Edits to an antibody Fv against a PqqD family protein

A tryptophan on one helix of the target, a PqqD family protein from Pseudonocardia, lies against both chains of the starting antibody Fv. Nearby are an arginine, several aspartates and a hydrophobic patch. All structures here are models, and the effects on binding are computed estimates that no experiment has tested.

Target sequence: MEISRPDSADRLLCDEMGTAMWIVLCQESWQLGDAVASLARTWDADPWSIRDQMCDWIADLTDAGVLQH

Starting Fv: VH: EVQLQQSGGELAKPGASVKMSCKSSGYTPRNNFFHWAKQAAGAGLEWIGYIFAPIGDTAYNAAFKGKATLAADKSSSTAYMAAAALTSEDSAVYYCARGYNYIMEYWGQGTTLTVSS VL: DVLMTQAPLTLPVSLGDQASISCRSSQALLYNKGTTSLEWYLQKPGQSPALLIYKVSNRFSGVPDRFSGSGSGTDFTLKISRVEAEDLGVYYCFQGYLYTGTFGGGTKLEIK

In silico complex, binder last:
């Protein structure tokens, strides 16, 4: 599994990213900063890019009615 | 065109509470962070905190923990800031801003709070 | 928390001059693993702040190309190649990371 960085030619198109984000959010009790830090550390990725991607993904789930907050 | 409309100015007595609002229109889907900043007369900007509207996640400047409380109503695209136990030190213009991550792309007009003795 | 120190506090200029405003962070902003998020805002007299530059060097929509940002590590610079009257006001740098954001103290650009 890999995460595309903002300067990558390939955008993330795999469900593995969504699965990883869900798991880490659940593990960190939906504390966004902690989830971002954890996933960025685990994947050796840019925390700023991880936060941006995670926030976009959460917004998509909310718009689709999957999250109710 | 994104626009942020903040609630009107407030005059409060010491010890009171205030709740001010920031209503967003024309927002793009990626910009789900509402930030708040304080500017006392003649002073610079102080970041208060943010709320990430989809899940209500908040972060605060340590100086404002216990003073400010941020909330959002996603259905009305409105963010709120409440402040309690007001003193004259809380007199300031309060701005809201909307953007993504820590990038504040759009700003409201400010709400003036005056706490009189 | 990261402290952001701006210099100068006040920058008097003549119209048409080049202006240079400095912002220094108390610790390196996260550069070597990815994005450095350092922004510049302008607050014109009597107005709300407005975004000029994001992520060190990217101009926000509608910002004239006479504004440029640069820097890395702890040292960042905003340059205005030819100051116009509409550029007067207070400039703030800003950084945000994980849990907190911080404004610099501000630099007032004014006419001599």
């Amino acid at each position: 599994m890999e995460i595309s960085r903002p300067d990558s030619a390939d955008r993330l198109l795999c469900d593995e990213m969504g699965t990883a984000m869900w798991i880490v959010l659940c593990q960190e009790s939906w504390q966004l900063g902690d989830a971002v830090a954890s996933l960025a550390r685990t994947w050796d990725a840019d925390p700023w890019s991880i936060r941006d991607q995670m926030c976009d993904w959460i917004a998509d789930l909310t718009d689709a009615g999957v999250l109710q907050h | 065109e994104v626009q942020l409309q903040q609630s009107g100015g407030e005059l409060a007595k010491p010890g009171a509470s205030v709740k001010m609002s920031c209503k967003s229109s024309g927002y793009t889907p990626r910009n789900n962070f509402f930030h708040w900043a304080k500017q006392a007369a003649g002073a610079g900007l102080e970041w208060i905190g943010y709320i990430f509207a989809p899940i209500g996640d908040t972060a605060y400047n340590a100086a404002f923990k216990g003073k400010a409380t941020l909330a959002a109503d996603k259905s009305s695209s409105t963010a709120y800031m409440a402040a309690a136990a007001l003193t004259s030190e809380d007199s300031a213009v309060y701005y809201c801003a909307r953007g993504y991550n820590y990038i504040m792309e759009y700003w409201g007009q400010g709400t003036t709070l005056t706490v009189s003795s | 928390d990261v402290l952001m120190t701006q210099a100068p506090l006040t920058l008097p200029v003549s119209l048409g001059d080049q202006a240079s405003i400095s912002c220094r962070s108390s610790q390196a902003l996260l550069y070597n693993k990815g994005t450095t998020s350092l922004e510049w805002y302008l607050q014109k007299p009597g107005q709300s702040p407005a975004l000029l530059i994001y992520k060190v060097s990217n101009r926000f929509s509608g910002v004239p190309d006479r504004f440029s940002g640069s820097g890395s590590g702890t040292d960042f610079t905003l340059k205005i190649s030819r100051v116009e009257a509409e550029d007067l006001g207070v400039y703030y740098c800003f950084q945000g990371y994980l849990y907190t954001g911080t404004f610099g103290g501000g630099t007032k650009l004014e006419i001599k």

Numbering runs sequentially along each chain rather than following an antibody scheme. Each variant is built on the reference, the best design so far, and compared with it.

1. The first variant changes heavy-chain alanine 53 to proline and glycine 56 to aspartate, two CDR-H2 positions with no steady target contact. It is predicted to be a stronger binder and becomes the reference. Neither new residue touches the target steadily, but heavy-chain Asn31 gains a hydrogen bond to target Asp56, and heavy-chain Phe33 now packs against target Arg51. The edits may act by restricting the loop's flexibility, though their contributions cannot be separated.

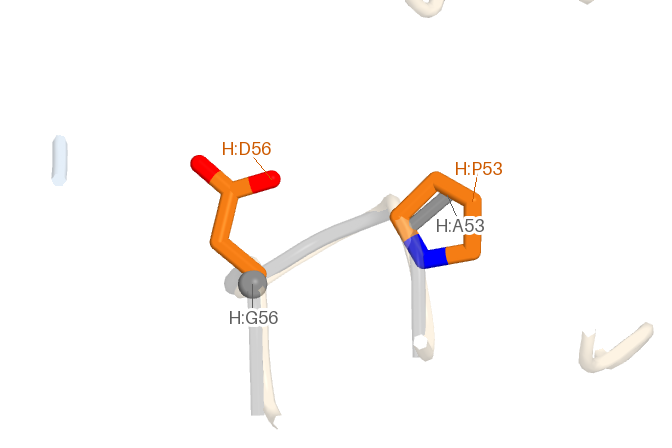
Heavy-chain alanine 53 to proline and glycine 56 to aspartate, with old side chains gray and new ones orange; target residues, blue in other close-ups, are too distant to be drawn. Here and below, any dashes link polar atoms that lie close in one sampled model; the description keeps to bonds found in a majority of the models.

2. Heavy-chain phenylalanine 33 to leucine replaces a CDR-H1 ring that rests against target Leu32, Arg51 and Cys55. The edit is likely detrimental to binding and is dropped. Leucine only grazes Cys55, which suggests that the smaller side chain cannot span this patch.

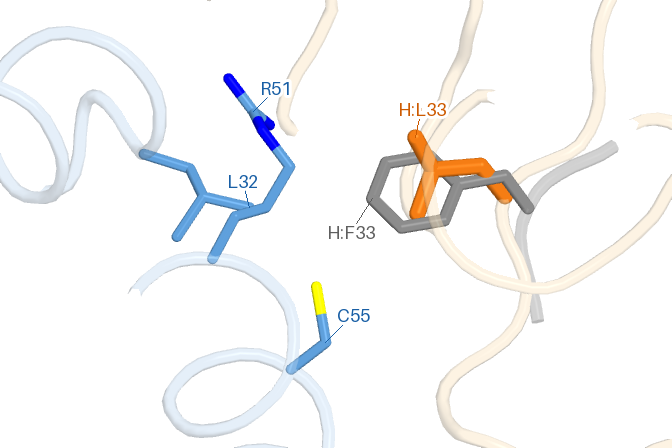
Heavy-chain phenylalanine 33 to leucine, with target Leu32, Arg51 and Cys55.

3. Heavy-chain tyrosine 102 to valine alters a CDR-H3 residue that only brushes target Trp48 and Arg51. This variant is predicted to bind far less tightly than the reference. Valine packs against Trp48, but light-chain Leu98 loses its contacts with target Val36 and Arg51, and light-chain Tyr99 stops packing on target Asp34. The tyrosine may therefore help to position the neighboring CDR-L3.

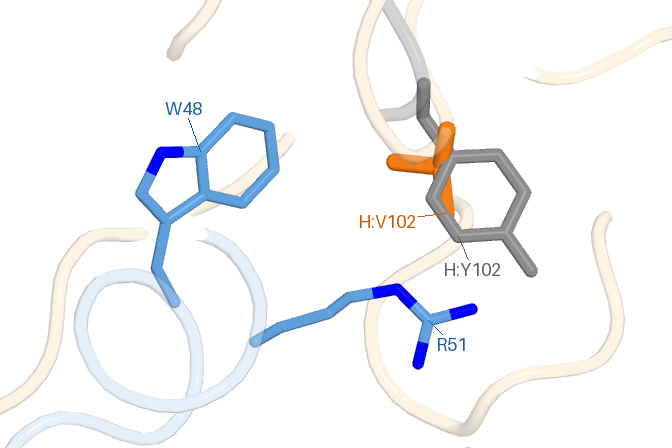
Heavy-chain tyrosine 102 to valine, with target Trp48 and Arg51.

4. In CDR-H2, heavy-chain tyrosine 50 to histidine is paired with phenylalanine 52 to leucine. The tyrosine hydrogen-bonds to target Arg51, and the phenylalanine lies on target Cys55 and Ile58. The result is a weaker binder in the model, so the reference stands. Histidine makes no steady contact, and leucine barely reaches target Leu32 and Ile58. Either shorter side chain could account for the loss.

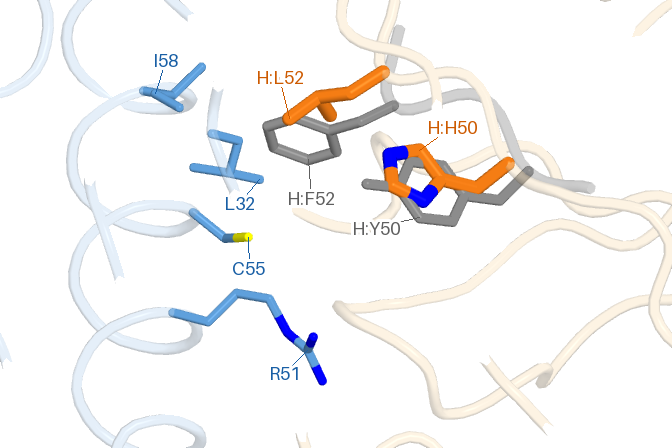
Heavy-chain tyrosine 50 to histidine and phenylalanine 52 to leucine, with target Leu32, Arg51, Cys55 and Ile58.

5. Light-chain asparagine 32 to tyrosine and lysine 33 to asparagine both fall in CDR-L1. Asn32 hydrogen-bonds to target Asp44, while Lys33 forms a salt bridge with it and lies along target Ala45 and Asp46. The pair is expected to harm binding and is set aside. Tyrosine finds no steady partner, and the new asparagine just skims Asp46. This acidic stretch probably suits the original polar and positive side chains better.

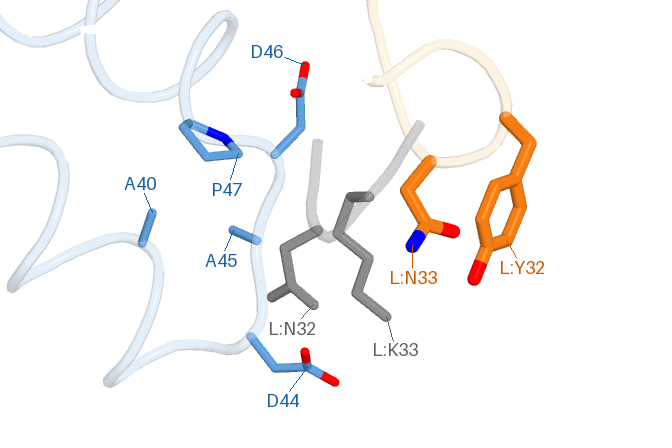
Light-chain asparagine 32 to tyrosine and lysine 33 to asparagine, with target Asp44, Ala45 and Asp46.

6. Heavy-chain tyrosine 102 to proline comes with isoleucine 103 to leucine. The tyrosine lightly touches target Trp48 and Arg51, and the isoleucine packs against Trp48. Predicted binding is less tight, and neither edit is kept. Proline meets Trp48, but leucine has no steady contact. As with valine at 102, CDR-L3 loses packing on target Val36 and Asp34, consistent with a supporting role for the tyrosine.

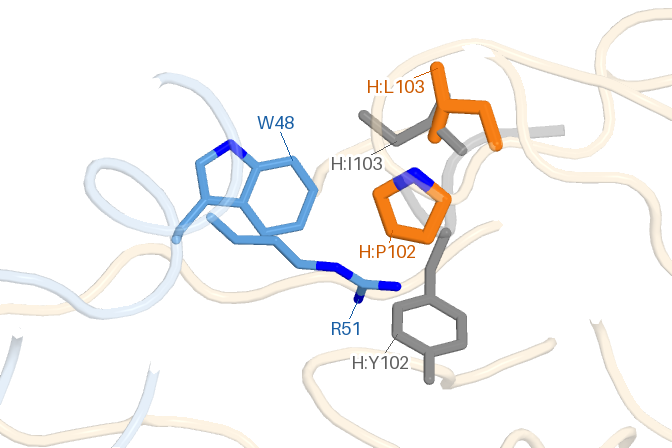
Heavy-chain tyrosine 102 to proline and isoleucine 103 to leucine, with target Trp48 and Arg51.

7. Light-chain tyrosine 99 to lysine replaces a CDR-L3 residue that lies against target Gly33 and Asp34 and hydrogen-bonds to their backbone. The variant is modeled as a weaker binder and is discarded. Lysine makes no steady contact despite the nearby aspartate. A flat ring with a hydroxyl apparently fits this helix backbone better than a flexible, charged chain.

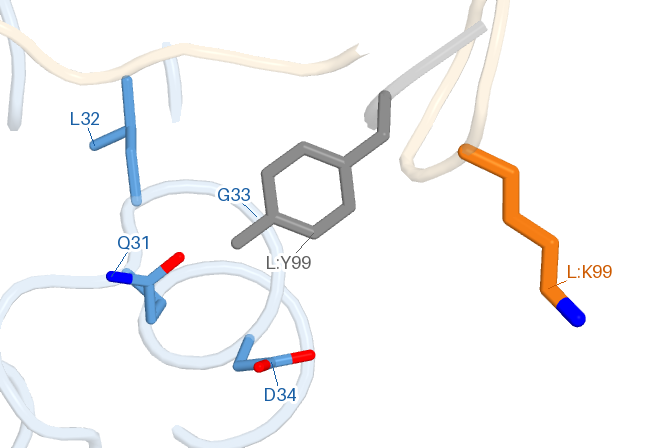
Light-chain tyrosine 99 to lysine, with target Gln31, Leu32, Gly33 and Asp34.

8. Heavy-chain arginine 30 to serine in CDR-H1 is combined with light-chain serine 37 to glutamate in CDR-L1. The arginine touches target Ala59, and the serine touches target Trp48. Together the edits are likely beneficial, and this variant becomes the reference. Ser30 keeps Ala59, adds target Thr62 and hydrogen-bonds to target Asp63. Glu37 still meets Trp48 but sits near the like charge of target Asp52, and light-chain Lys33 loses its salt bridge. The contacts make Ser30 a plausible source of the gain, but neither edit is tested alone.

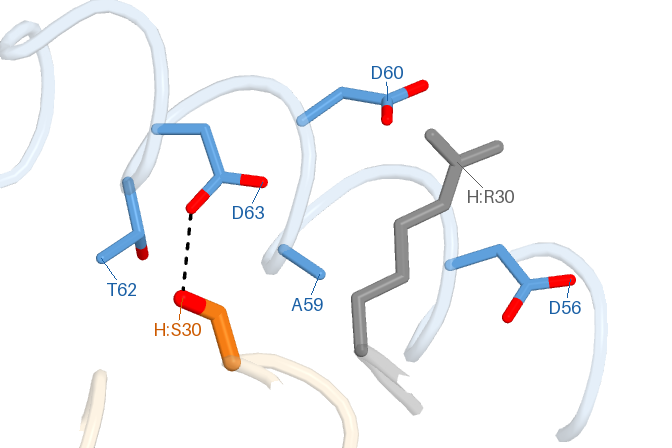
Heavy-chain arginine 30 to serine, with target Ala59, Thr62 and Asp63.

9. Heavy-chain phenylalanine 33 to tyrosine accompanies light-chain threonine 35 to asparagine. The phenylalanine packs on target Leu32 and Cys55, while the threonine grazes target Asp46 and Trp48. The variant is computed to bind much less tightly and is dropped. Tyr33 trades its hydrophobic partners for packing and a hydrogen bond with target Arg51, and Asn35 barely meets Trp48. The hydroxyl may draw the ring off its patch, though the light-chain edit could also contribute.

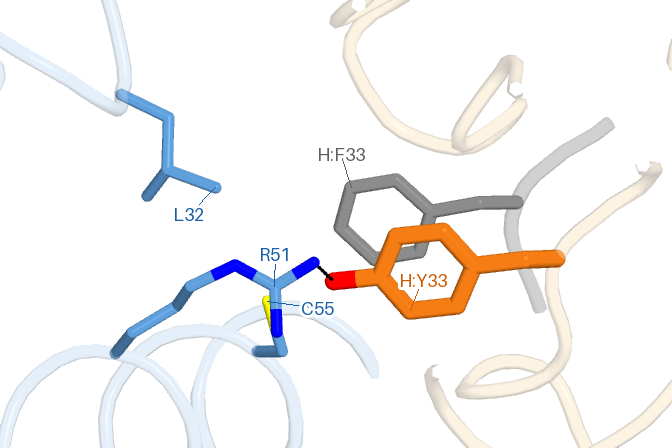
Heavy-chain phenylalanine 33 to tyrosine, with target Leu32, Arg51 and Cys55.

10. Heavy-chain serine 30 to asparagine revisits the residue that touches target Ala59 and Thr62 and hydrogen-bonds to target Asp63. This variant is a stronger binder by prediction and takes over as the reference. Asparagine makes the same contacts, so they do not explain the gain. Its longer side chain may reach Asp63 more comfortably.

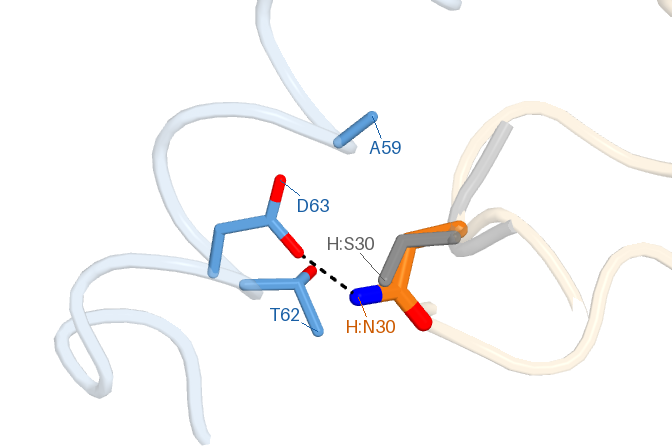
Heavy-chain serine 30 to asparagine, with target Ala59, Thr62 and Asp63.

11. Heavy-chain asparagine 30 to leucine puts a nonpolar side chain of similar size where the amide meets target Ala59, Thr62 and Asp63. The edit is likely unfavorable for binding, so Asn30 stays. Leucine packs against the same residues but cannot hydrogen-bond to Asp63, suggesting that packing alone is not enough here.

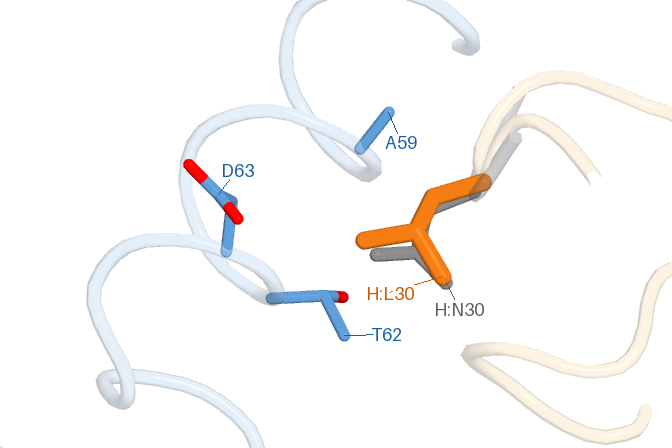
Heavy-chain asparagine 30 to leucine, with target Ala59, Thr62 and Asp63.

12. Heavy-chain phenylalanine 33 to tyrosine now comes with heavy-chain tyrosine 100 to glutamine. Phe33 covers target Leu32 and Cys55. Tyr100, in CDR-H3, packs on target Asp52 and Asp56, hydrogen-bonding to the backbone of the first and the side chain of the second. Predicted binding is far poorer, and the reference is unchanged. The model settles on no reliable arrangement, so the new contacts are unknown and neither edit can be singled out.

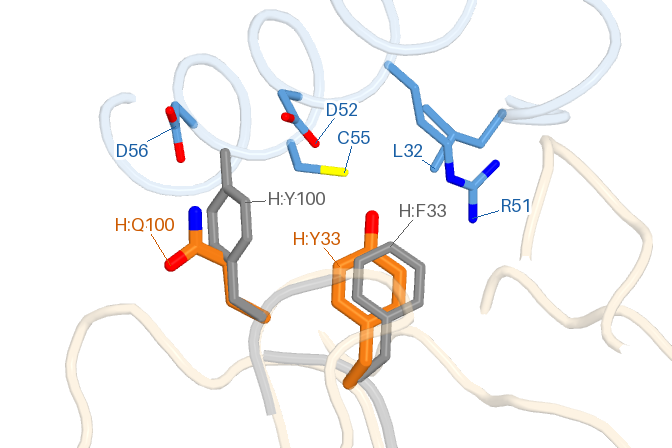
Heavy-chain phenylalanine 33 to tyrosine and tyrosine 100 to glutamine, laid onto the reference pose, with target Leu32, Arg51, Asp52, Cys55 and Asp56.

13. Heavy-chain tyrosine 102 to lysine is paired with light-chain tyrosine 99 to glutamate. Tyr102 now packs against target Arg51, while Tyr99 lies on target Gly33 and Asp34 and hydrogen-bonds to the latter. The variant is expected to be a much weaker binder and is discarded. Lysine lands near Arg51 and glutamate near Asp34, so each edit probably replaces useful ring packing with repulsion.

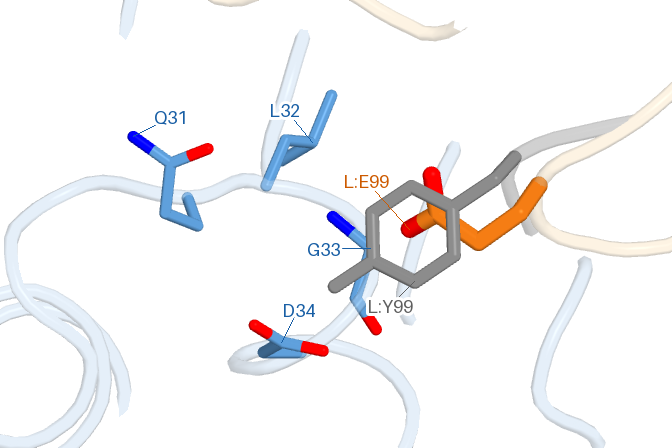
Light-chain tyrosine 99 to glutamate, with target Gln31, Leu32, Gly33 and Asp34.

14. Heavy-chain tyrosine 50 to glutamate joins light-chain leucine 98 to tyrosine. Tyr50 packs against and hydrogen-bonds to target Arg51. Leu98 touches target Val36 and Ala37, and its backbone also bonds to Arg51. The combination is likely detrimental and is not carried forward. Glu50 forms a salt bridge with Arg51, but Tyr98 loses the leucine's contacts and only brushes target Trp48. Other light-chain contacts with Trp48 vanish too, and the salt bridge seemingly cannot compensate.

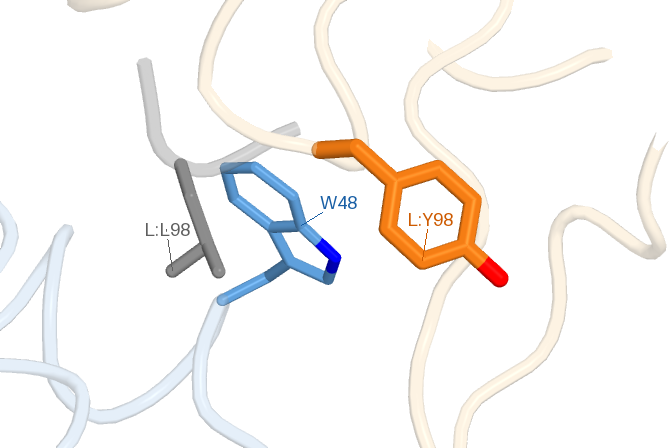
Light-chain leucine 98 to tyrosine, with the reference laid onto the new pose and target Trp48 drawn.

15. Heavy-chain aspartate 57 to asparagine is combined with light-chain glutamate 37 to lysine. Asp57 touches target Leu32 and hydrogen-bonds to its backbone, while Glu37 lies against target Trp48, near target Asp52. This variant is predicted to bind far less tightly, so the reference holds. Lysine might seem a better neighbor for Asp52, but no dependable model of the complex emerges, leaving the cause unresolved.

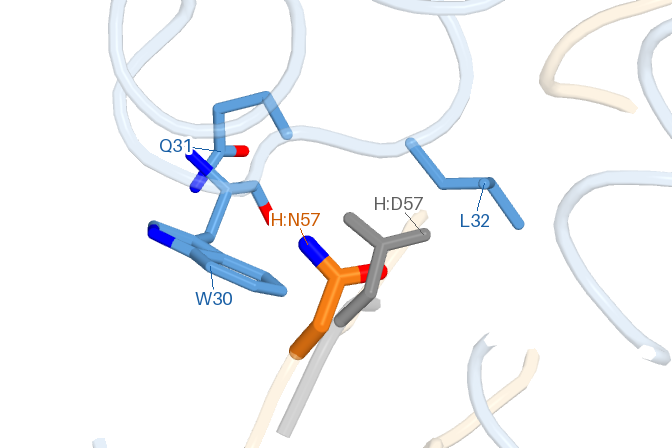
Heavy-chain aspartate 57 to asparagine, laid onto the reference pose, with target Trp30, Gln31 and Leu32.

The best design is variant 10, which carries heavy-chain Asn30, Pro53 and Asp56 and light-chain Glu37. Its interface is modeled with confidence, and its predicted binding is far better than that of the starting Fv.

Final Fv: VH: EVQLQQSGGELAKPGASVKMSCKSSGYTPNNNFFHWAKQAAGAGLEWIGYIFPPIDDTAYNAAFKGKATLAADKSSSTAYMAAAALTSEDSAVYYCARGYNYIMEYWGQGTTLTVSS VL: DVLMTQAPLTLPVSLGDQASISCRSSQALLYNKGTTELEWYLQKPGQSPALLIYKVSNRFSGVPDRFSGSGSGTDFTLKISRVEAEDLGVYYCFQGYLYTGTFGGGTKLEIK

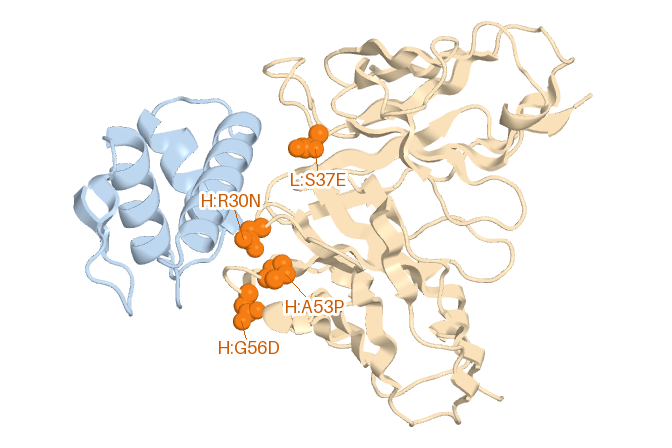
The final complex, with the target pale blue, the Fv pale orange and side chains that differ from the start as orange spheres.

For this target, the predictions favor a binder that surrounds Trp48 with light-chain residues, including Leu29, Tyr31 and Tyr97, and meets Arg51 with heavy-chain Tyr50, Asn101 and Tyr102. The target's hydrophobic Leu32, Cys55 and Ile58 suit the phenylalanines at heavy-chain 33 and 52. Its aspartates suit hydrogen-bonding partners: light-chain Tyr99 for Asp34, heavy-chain Tyr100 for Asp52 and Asp56, and a compact polar residue at heavy-chain 30, preferably asparagine, for Asp63.

Single edits give the firmest evidence, supporting heavy-chain Asn30, Phe33 and Tyr102 and light-chain Tyr99. Heavy-chain Pro53 and Asp56 are supported only as a pair, and light-chain Glu37 only alongside an edit at heavy-chain 30. The predictions disfavor replacing interface rings with smaller or charged side chains, even where a ring seems to touch little, and giving up the hydrogen bond to target Asp63 for nonpolar packing.